A nanobody against DNA-3-methyladenine glycosylase I

The starting design is a 120-residue nanobody that sits against helices and adjoining loops of its target, DNA-3-methyladenine glycosylase I from Pseudomonadota. All structures and effects on binding described here are computed, not measured.

Target sequence: MIAFETIESAAIERLGGEAELQAALVRPEPPESLAMIGDDRYLSVMCRRIFRAGLTHRLVDARWPAFEVAFDDFDLARVAALTDDDLKRLATDESLIRHRRKIFAVRDNAQAMQAIVDEFGSFGFWLAEWPEEEIVDLWAELKKRFMQLGGNSGPAFLRMAGKDTFLLTDWVVQALSEWNAYSGKTHTRSAHADIQALFNTWHGQSGLPYCQISQILAFSID

Starting design: EVQLVESGGGVVQPGRSLRLSCAASGFTISEYIMHWVRQAPGKGLEWIGVISRRGFTVYNPSLKSLVTISRDDSTNTLYLQMNSLRAEDTAIYYCARSKSKYRFLNLAYWGKGTLVTVSS

Backbone model:
Amino acid sequence: MIAFETIESAAIERLGGEAELQAALVRPEPPESLAMIGDDRYLSVMCRRIFRAGLTHRLVDARWPAFEVAFDDFDLARVAALTDDDLKRLATDESLIRHRRKIFAVRDNAQAMQAIVDEFGSFGFWLAEWPEEEIVDLWAELKKRFMQLGGNSGPAFLRMAGKDTFLLTDWVVQALSEWNAYSGKTHTRSAHADIQALFNTWHGQSGLPYCQISQILAFSID
Amino acid sequence: EVQLVESGGGVVQPGRSLRLSCAASGFTISEYIMHWVRQAPGKGLEWIGVISRRGFTVYNPSLKSLVTISRDDSTNTLYLQMNSLRAEDTAIYYCARSKSKYRFLNLAYWGKGTLVTVSS
């Protein structure tokens, strides 16, 4: 198996130096910080990720203050209690993004998040406790519990929220193949388990967060 | 075979500090989410906080400046440090273990508790 130091050296060369690499890397939040963030903030980030899917991110972000007002600062109990009539009105609100399925997903995901809070005490603690060595299982759990968090949407939400995770972007998948580290399916649970083991090995070699390992992979190839 | 035994309670003056211990047996304390919970006379249970398997802590927001939870894995012991004690902190203090490694609100195993009385 290829040593991560070799992949990292290639990324440094392509970016023009170690300082250039460091400037490009994201940093995850520590678990204690994740645990302290309120459920309402996670619901807001989750919904913003769902609206960004298939839309210009800049448009979604510009409209997000209006979403905060319309959805009561994403107060979990209040959003979970919205009726279908409430959501129909919100889906026609010109200050928002008028996408009926995504608007209804806000209420449905508030209800799903409320169920996690009822069982585990807080959404942030639930995320923070999840070991990064098993992050693909959290991807599956997000897909199972929440509307519209399948594929790369769950992992992208985690990245936006600050939970350490690798991503399987096209560039990362291409890098895995070009380095002869992994080729084949990338969307099955079996494939995810095999890829997780690779990232766990590289984490052990480098000491780097999983998010940075996937970035370095993407940077390491043309 | 799971046992949790709290100790360190007693009478303490307002404004003072107190450290409670919870000796665990029958399981490895670091493999589970561990809780402190209290019950004031005539009141319901009040969650104090948790220490995760990974060692980070989360507290009831109303108590977080007053309490610290820690764990000594070599002695299999959980601790609760309480500072600036007030009369309303008079309660029976329990340590508890979650039913499973990931579910911290499903508390299945409890100690008998240790009474803390804050009184001048």

Residues are numbered sequentially along each chain, without an antibody numbering scheme. The binder's CDR2 gathers around target F125 and E129, with F56 lying across helical surface and R54 reaching to target E132. From CDR1, I33 also meets target F125 and E129. CDR3 rests on the target's E119, F120, G121 and F125, and its Y102 makes a hydrogen bond to target E134. Each variant is made from the best design so far, the working design, and compared with it.

The first edit is L105N, in CDR3, where the leucine lies against target E119, F120 and G121. The variant ranks far higher and becomes the working design. The asparagine only grazes G121, but elsewhere binder R54 gains hydrogen bonds to target E129 and W130, and binder V58 meets target E32. Losing the leucine may let CDR2 settle more closely.

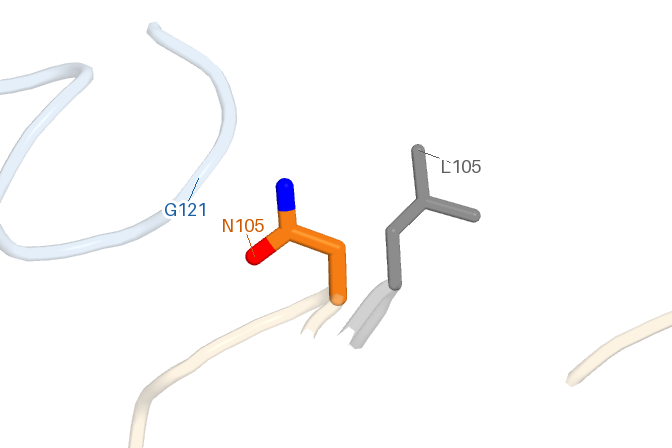
L105N beside target G121, with the old binder laid onto the new pose, the old side chain in gray, the new one in orange and the target in blue. Only one of the repeated predictions is pictured each time, with dashes for its possible hydrogen bonds; a bond that most other predictions lack is treated as absent in the text.

In CDR2, R54T replaces an arginine that forms a salt bridge with target E132, hydrogen-bonds to the backbone of A128 and W130, and lies along E129, although it is also near the target's positive K163. This variant underperforms by a wide margin in silico. No reliable pose emerges, probably because threonine has neither the reach nor the charge to keep those interactions.

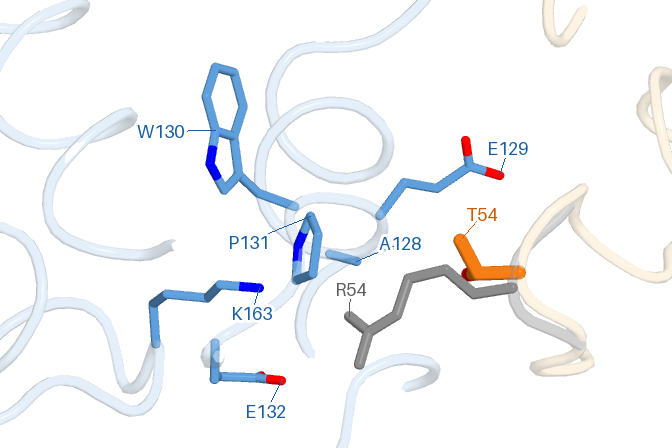
R54T with target A128 through E132 and K163.

R54N exchanges the same arginine, with its salt bridge and hydrogen bonds, for a small amide. It ranks far lower, and its placement on the target is uncertain. Asparagine can donate hydrogen bonds, so polarity alone seems insufficient here.

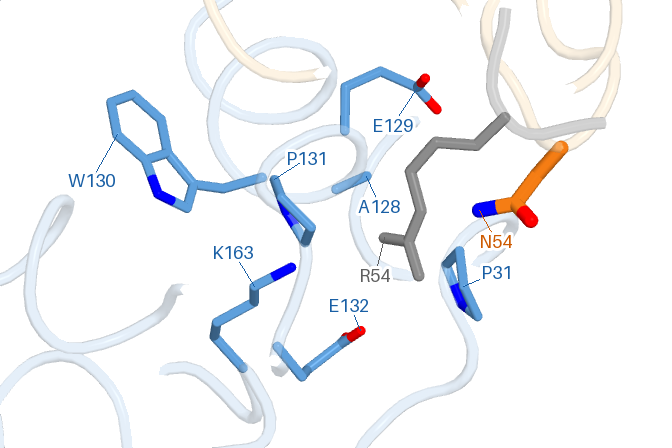
R54N with target P31, A128 through E132, and K163.

Back in CDR3, F104V removes a ring that rests on target F125, at a position whose backbone hydrogen-bonds to that of target F120. The variant outperforms the working design in silico, and the edit is carried forward. Valine keeps both interactions and adds contact with target G121, suggesting that a compact hydrophobic group fits this corner more comfortably.

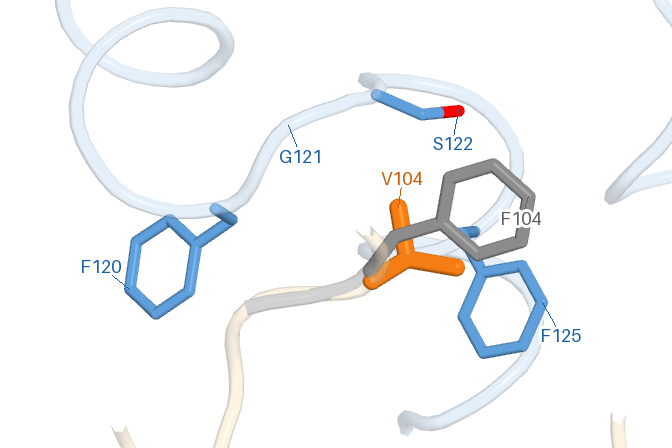
F104V among target F120, G121, S122 and F125.

R53M changes a CDR2 residue that hydrogen-bonds to target E129 through its backbone. The ranking is essentially unchanged, and the working design keeps R53. Methionine preserves that bond, which needs no particular side chain, and leans on E129. Meanwhile binder I33 loses contact with target F125 and binder S52 loses its hydrogen bond to E129, so gains and losses may cancel.

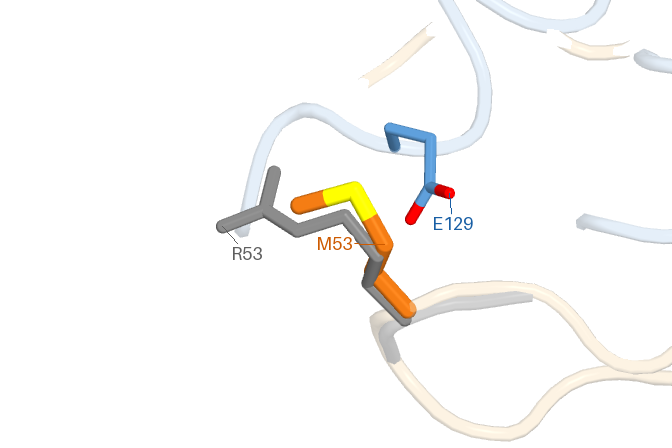
R53M next to target E129.

Its neighbor S52 sits against target F125 and hydrogen-bonds to E129, and S52K puts a long, positive side chain there. The result ranks far lower, with no dependable pose. Lysine might seem a natural partner for glutamate, but there is probably too little room for it where the serine sits.

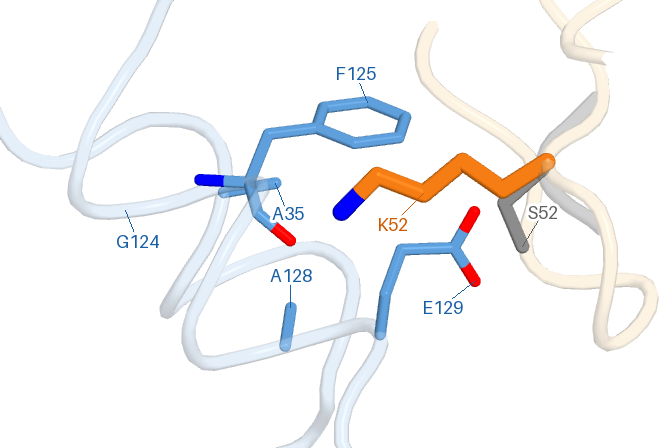
S52K laid onto the earlier design's pose, with target A35, G124, F125, A128 and E129.

R54F puts an aromatic ring in place of the arginine that links CDR2 to target E132 and the nearby backbone. In silico it underperforms heavily, and the binder cannot be placed with confidence. Bulk appears to be no better a substitute than the polarity of threonine or asparagine. All of these lack arginine's long reach ending in a charged hydrogen-bond donor, which is likely what the site needs.

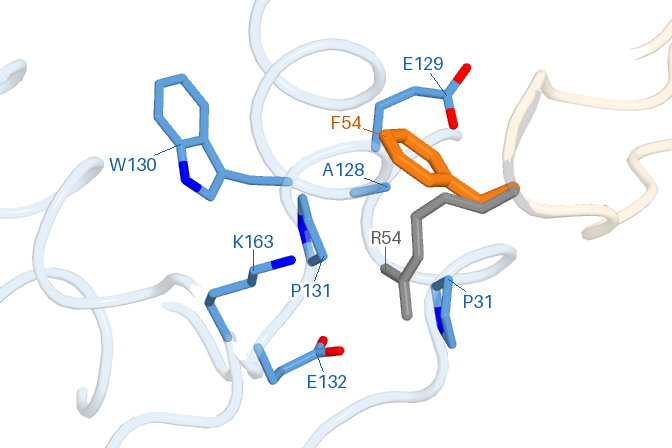
R54F laid onto the earlier design's pose, with target P31, A128 through E132, and K163.

T57R adds a positive charge at a CDR2 position that only brushes target E32. The variant ranks about level with the working design and is not kept. Arginine makes the same glancing contact and no salt bridge, which suggests that this position lies at the margin of the interface.

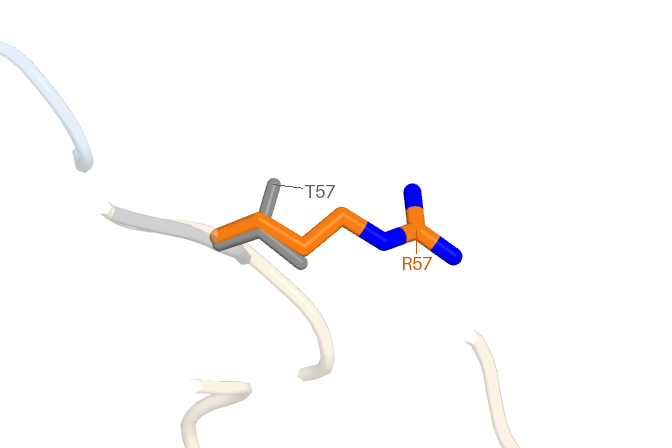
T57R, with no target residue close enough to be drawn.

F56A cuts back the CDR2 ring that lies among target P31, E32, A35, F125, A128 and E129. This edit ranks far lower and leaves the pose unresolved. The phenylalanine spans separate helical stretches of the target, and a methyl group presumably cannot fill the space between them.

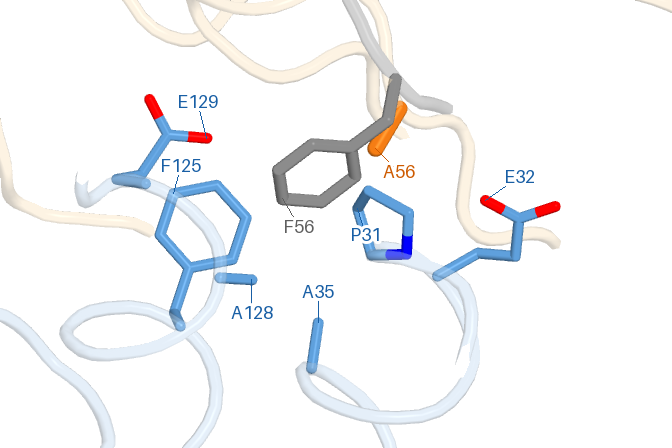
F56A surrounded by target P31, E32, A35, F125, A128 and E129.

In CDR1, I33V removes a single carbon from a side chain that touches target F125. The variant greatly underperforms in silico. Valine still touches F125, so the contacts do not explain the size of the drop.

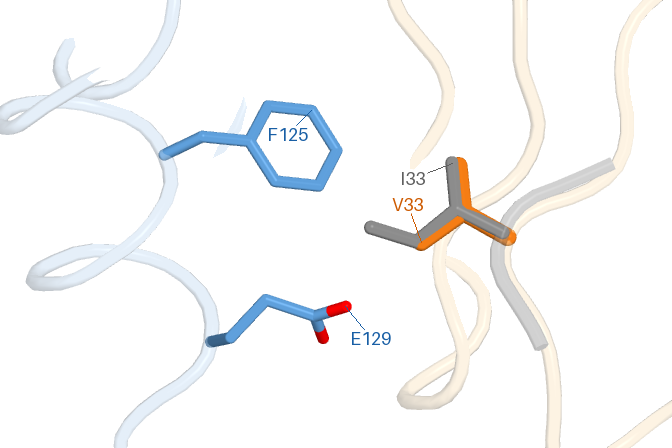
I33V near target F125 and E129.

V58Y enlarges a CDR2 residue that, in the working design, nestles against target E32 and M36. It ranks far lower, and no convincing pose is found. Tyrosine is probably too large for the space that valine occupies against this helix.

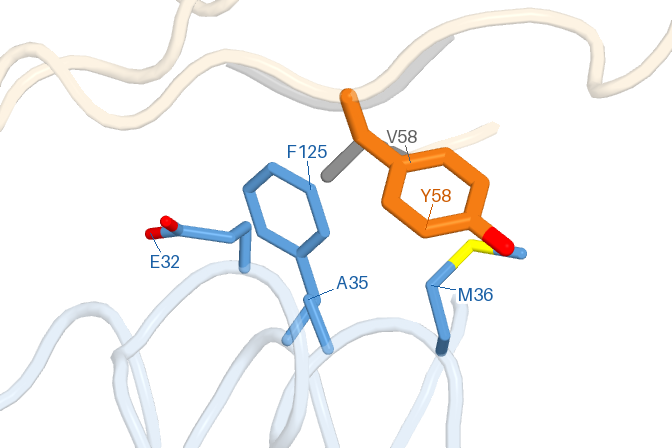
V58Y laid onto the earlier design's pose, with target E32, A35, M36 and F125.

Y102G removes the whole side chain of a CDR3 tyrosine that now rests on target F120. The variant ranks higher and becomes the working design. Glycine itself hardly meets target F120 and E129, but the contacts around E129 shift. Binder R53 forms a salt bridge with it, and binder I33 and S52 press against it, although S52 gives up its hydrogen bond. Less bulk or a freer backbone may be what permits this arrangement.

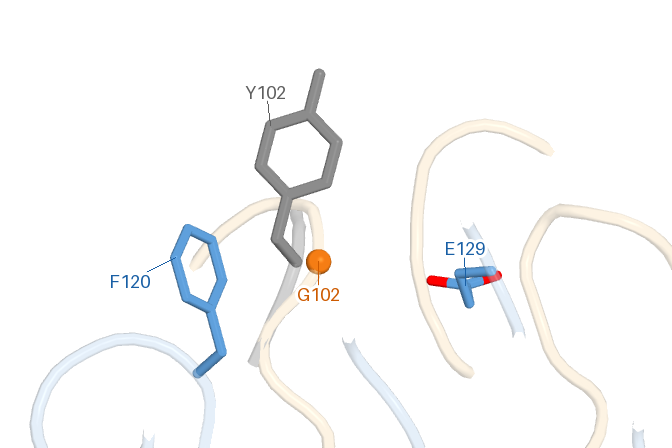
Y102G with target F120 and E129.

N105P puts proline where the CDR3 asparagine lightly touches target F120 and G121. The variant underperforms sharply in silico and has no trustworthy pose. Proline restricts the backbone and lacks an amide hydrogen, so the likely cause is a change in loop shape, since there is little direct contact to lose.

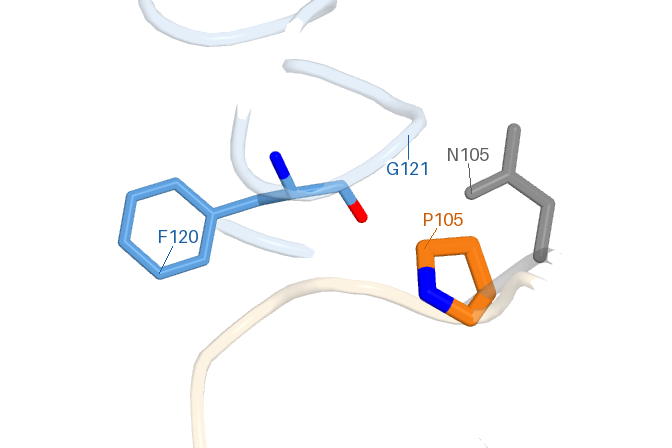
N105P laid onto the earlier design's pose, with target F120 and G121.

R103G strips away a CDR3 arginine that hydrogen-bonds to the backbone of target D118 and E119 and lies against E119 and F120. It ranks lower, so the arginine stays. Glycine only skims F120, and although binder S52 regains its hydrogen bond to target E129, that apparently does not make up for the lost contacts.

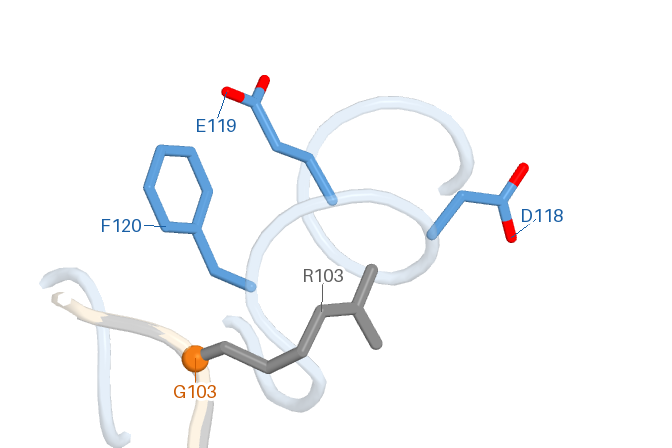
R103G beside target D118, E119 and F120.

The best design of the series carries L105N, F104V and Y102G. It ranks far higher than the starting design, and its interface is predicted with confidence.

Final design: EVQLVESGGGVVQPGRSLRLSCAASGFTISEYIMHWVRQAPGKGLEWIGVISRRGFTVYNPSLKSLVTISRDDSTNTLYLQMNSLRAEDTAIYYCARSKSKGRVNNLAYWGKGTLVTVSS

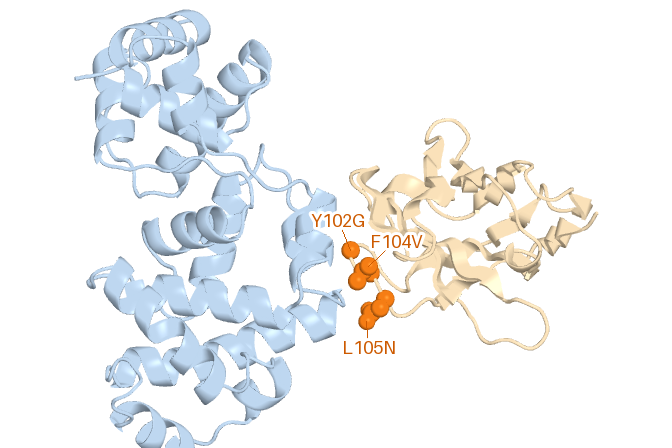
The final complex, with the target in pale blue, the binder in pale orange and the side chains that differ from the start as orange spheres.

Against this target, the predictions favor a binder anchored by CDR2 around target F125 and E129. They favor arginine at binder position 54, reaching target E132 and the neighboring backbone, and phenylalanine at 56, spanning the helices. Around these, they prefer a small serine at 52, a compact valine at 58 and isoleucine over valine at 33. Positions 53 and 57 tolerate the edits tried, though 53 is tested only before its salt bridge appears.

In CDR3, the predictions favor keeping arginine at 103 to engage the target backbone, with smaller residues around it: glycine at 102, valine at 104 and asparagine at 105. They argue against neutral replacements at 54, removing the ring at 56, crowding 52 or 58 with large side chains, and stiffening the loop with proline at 105.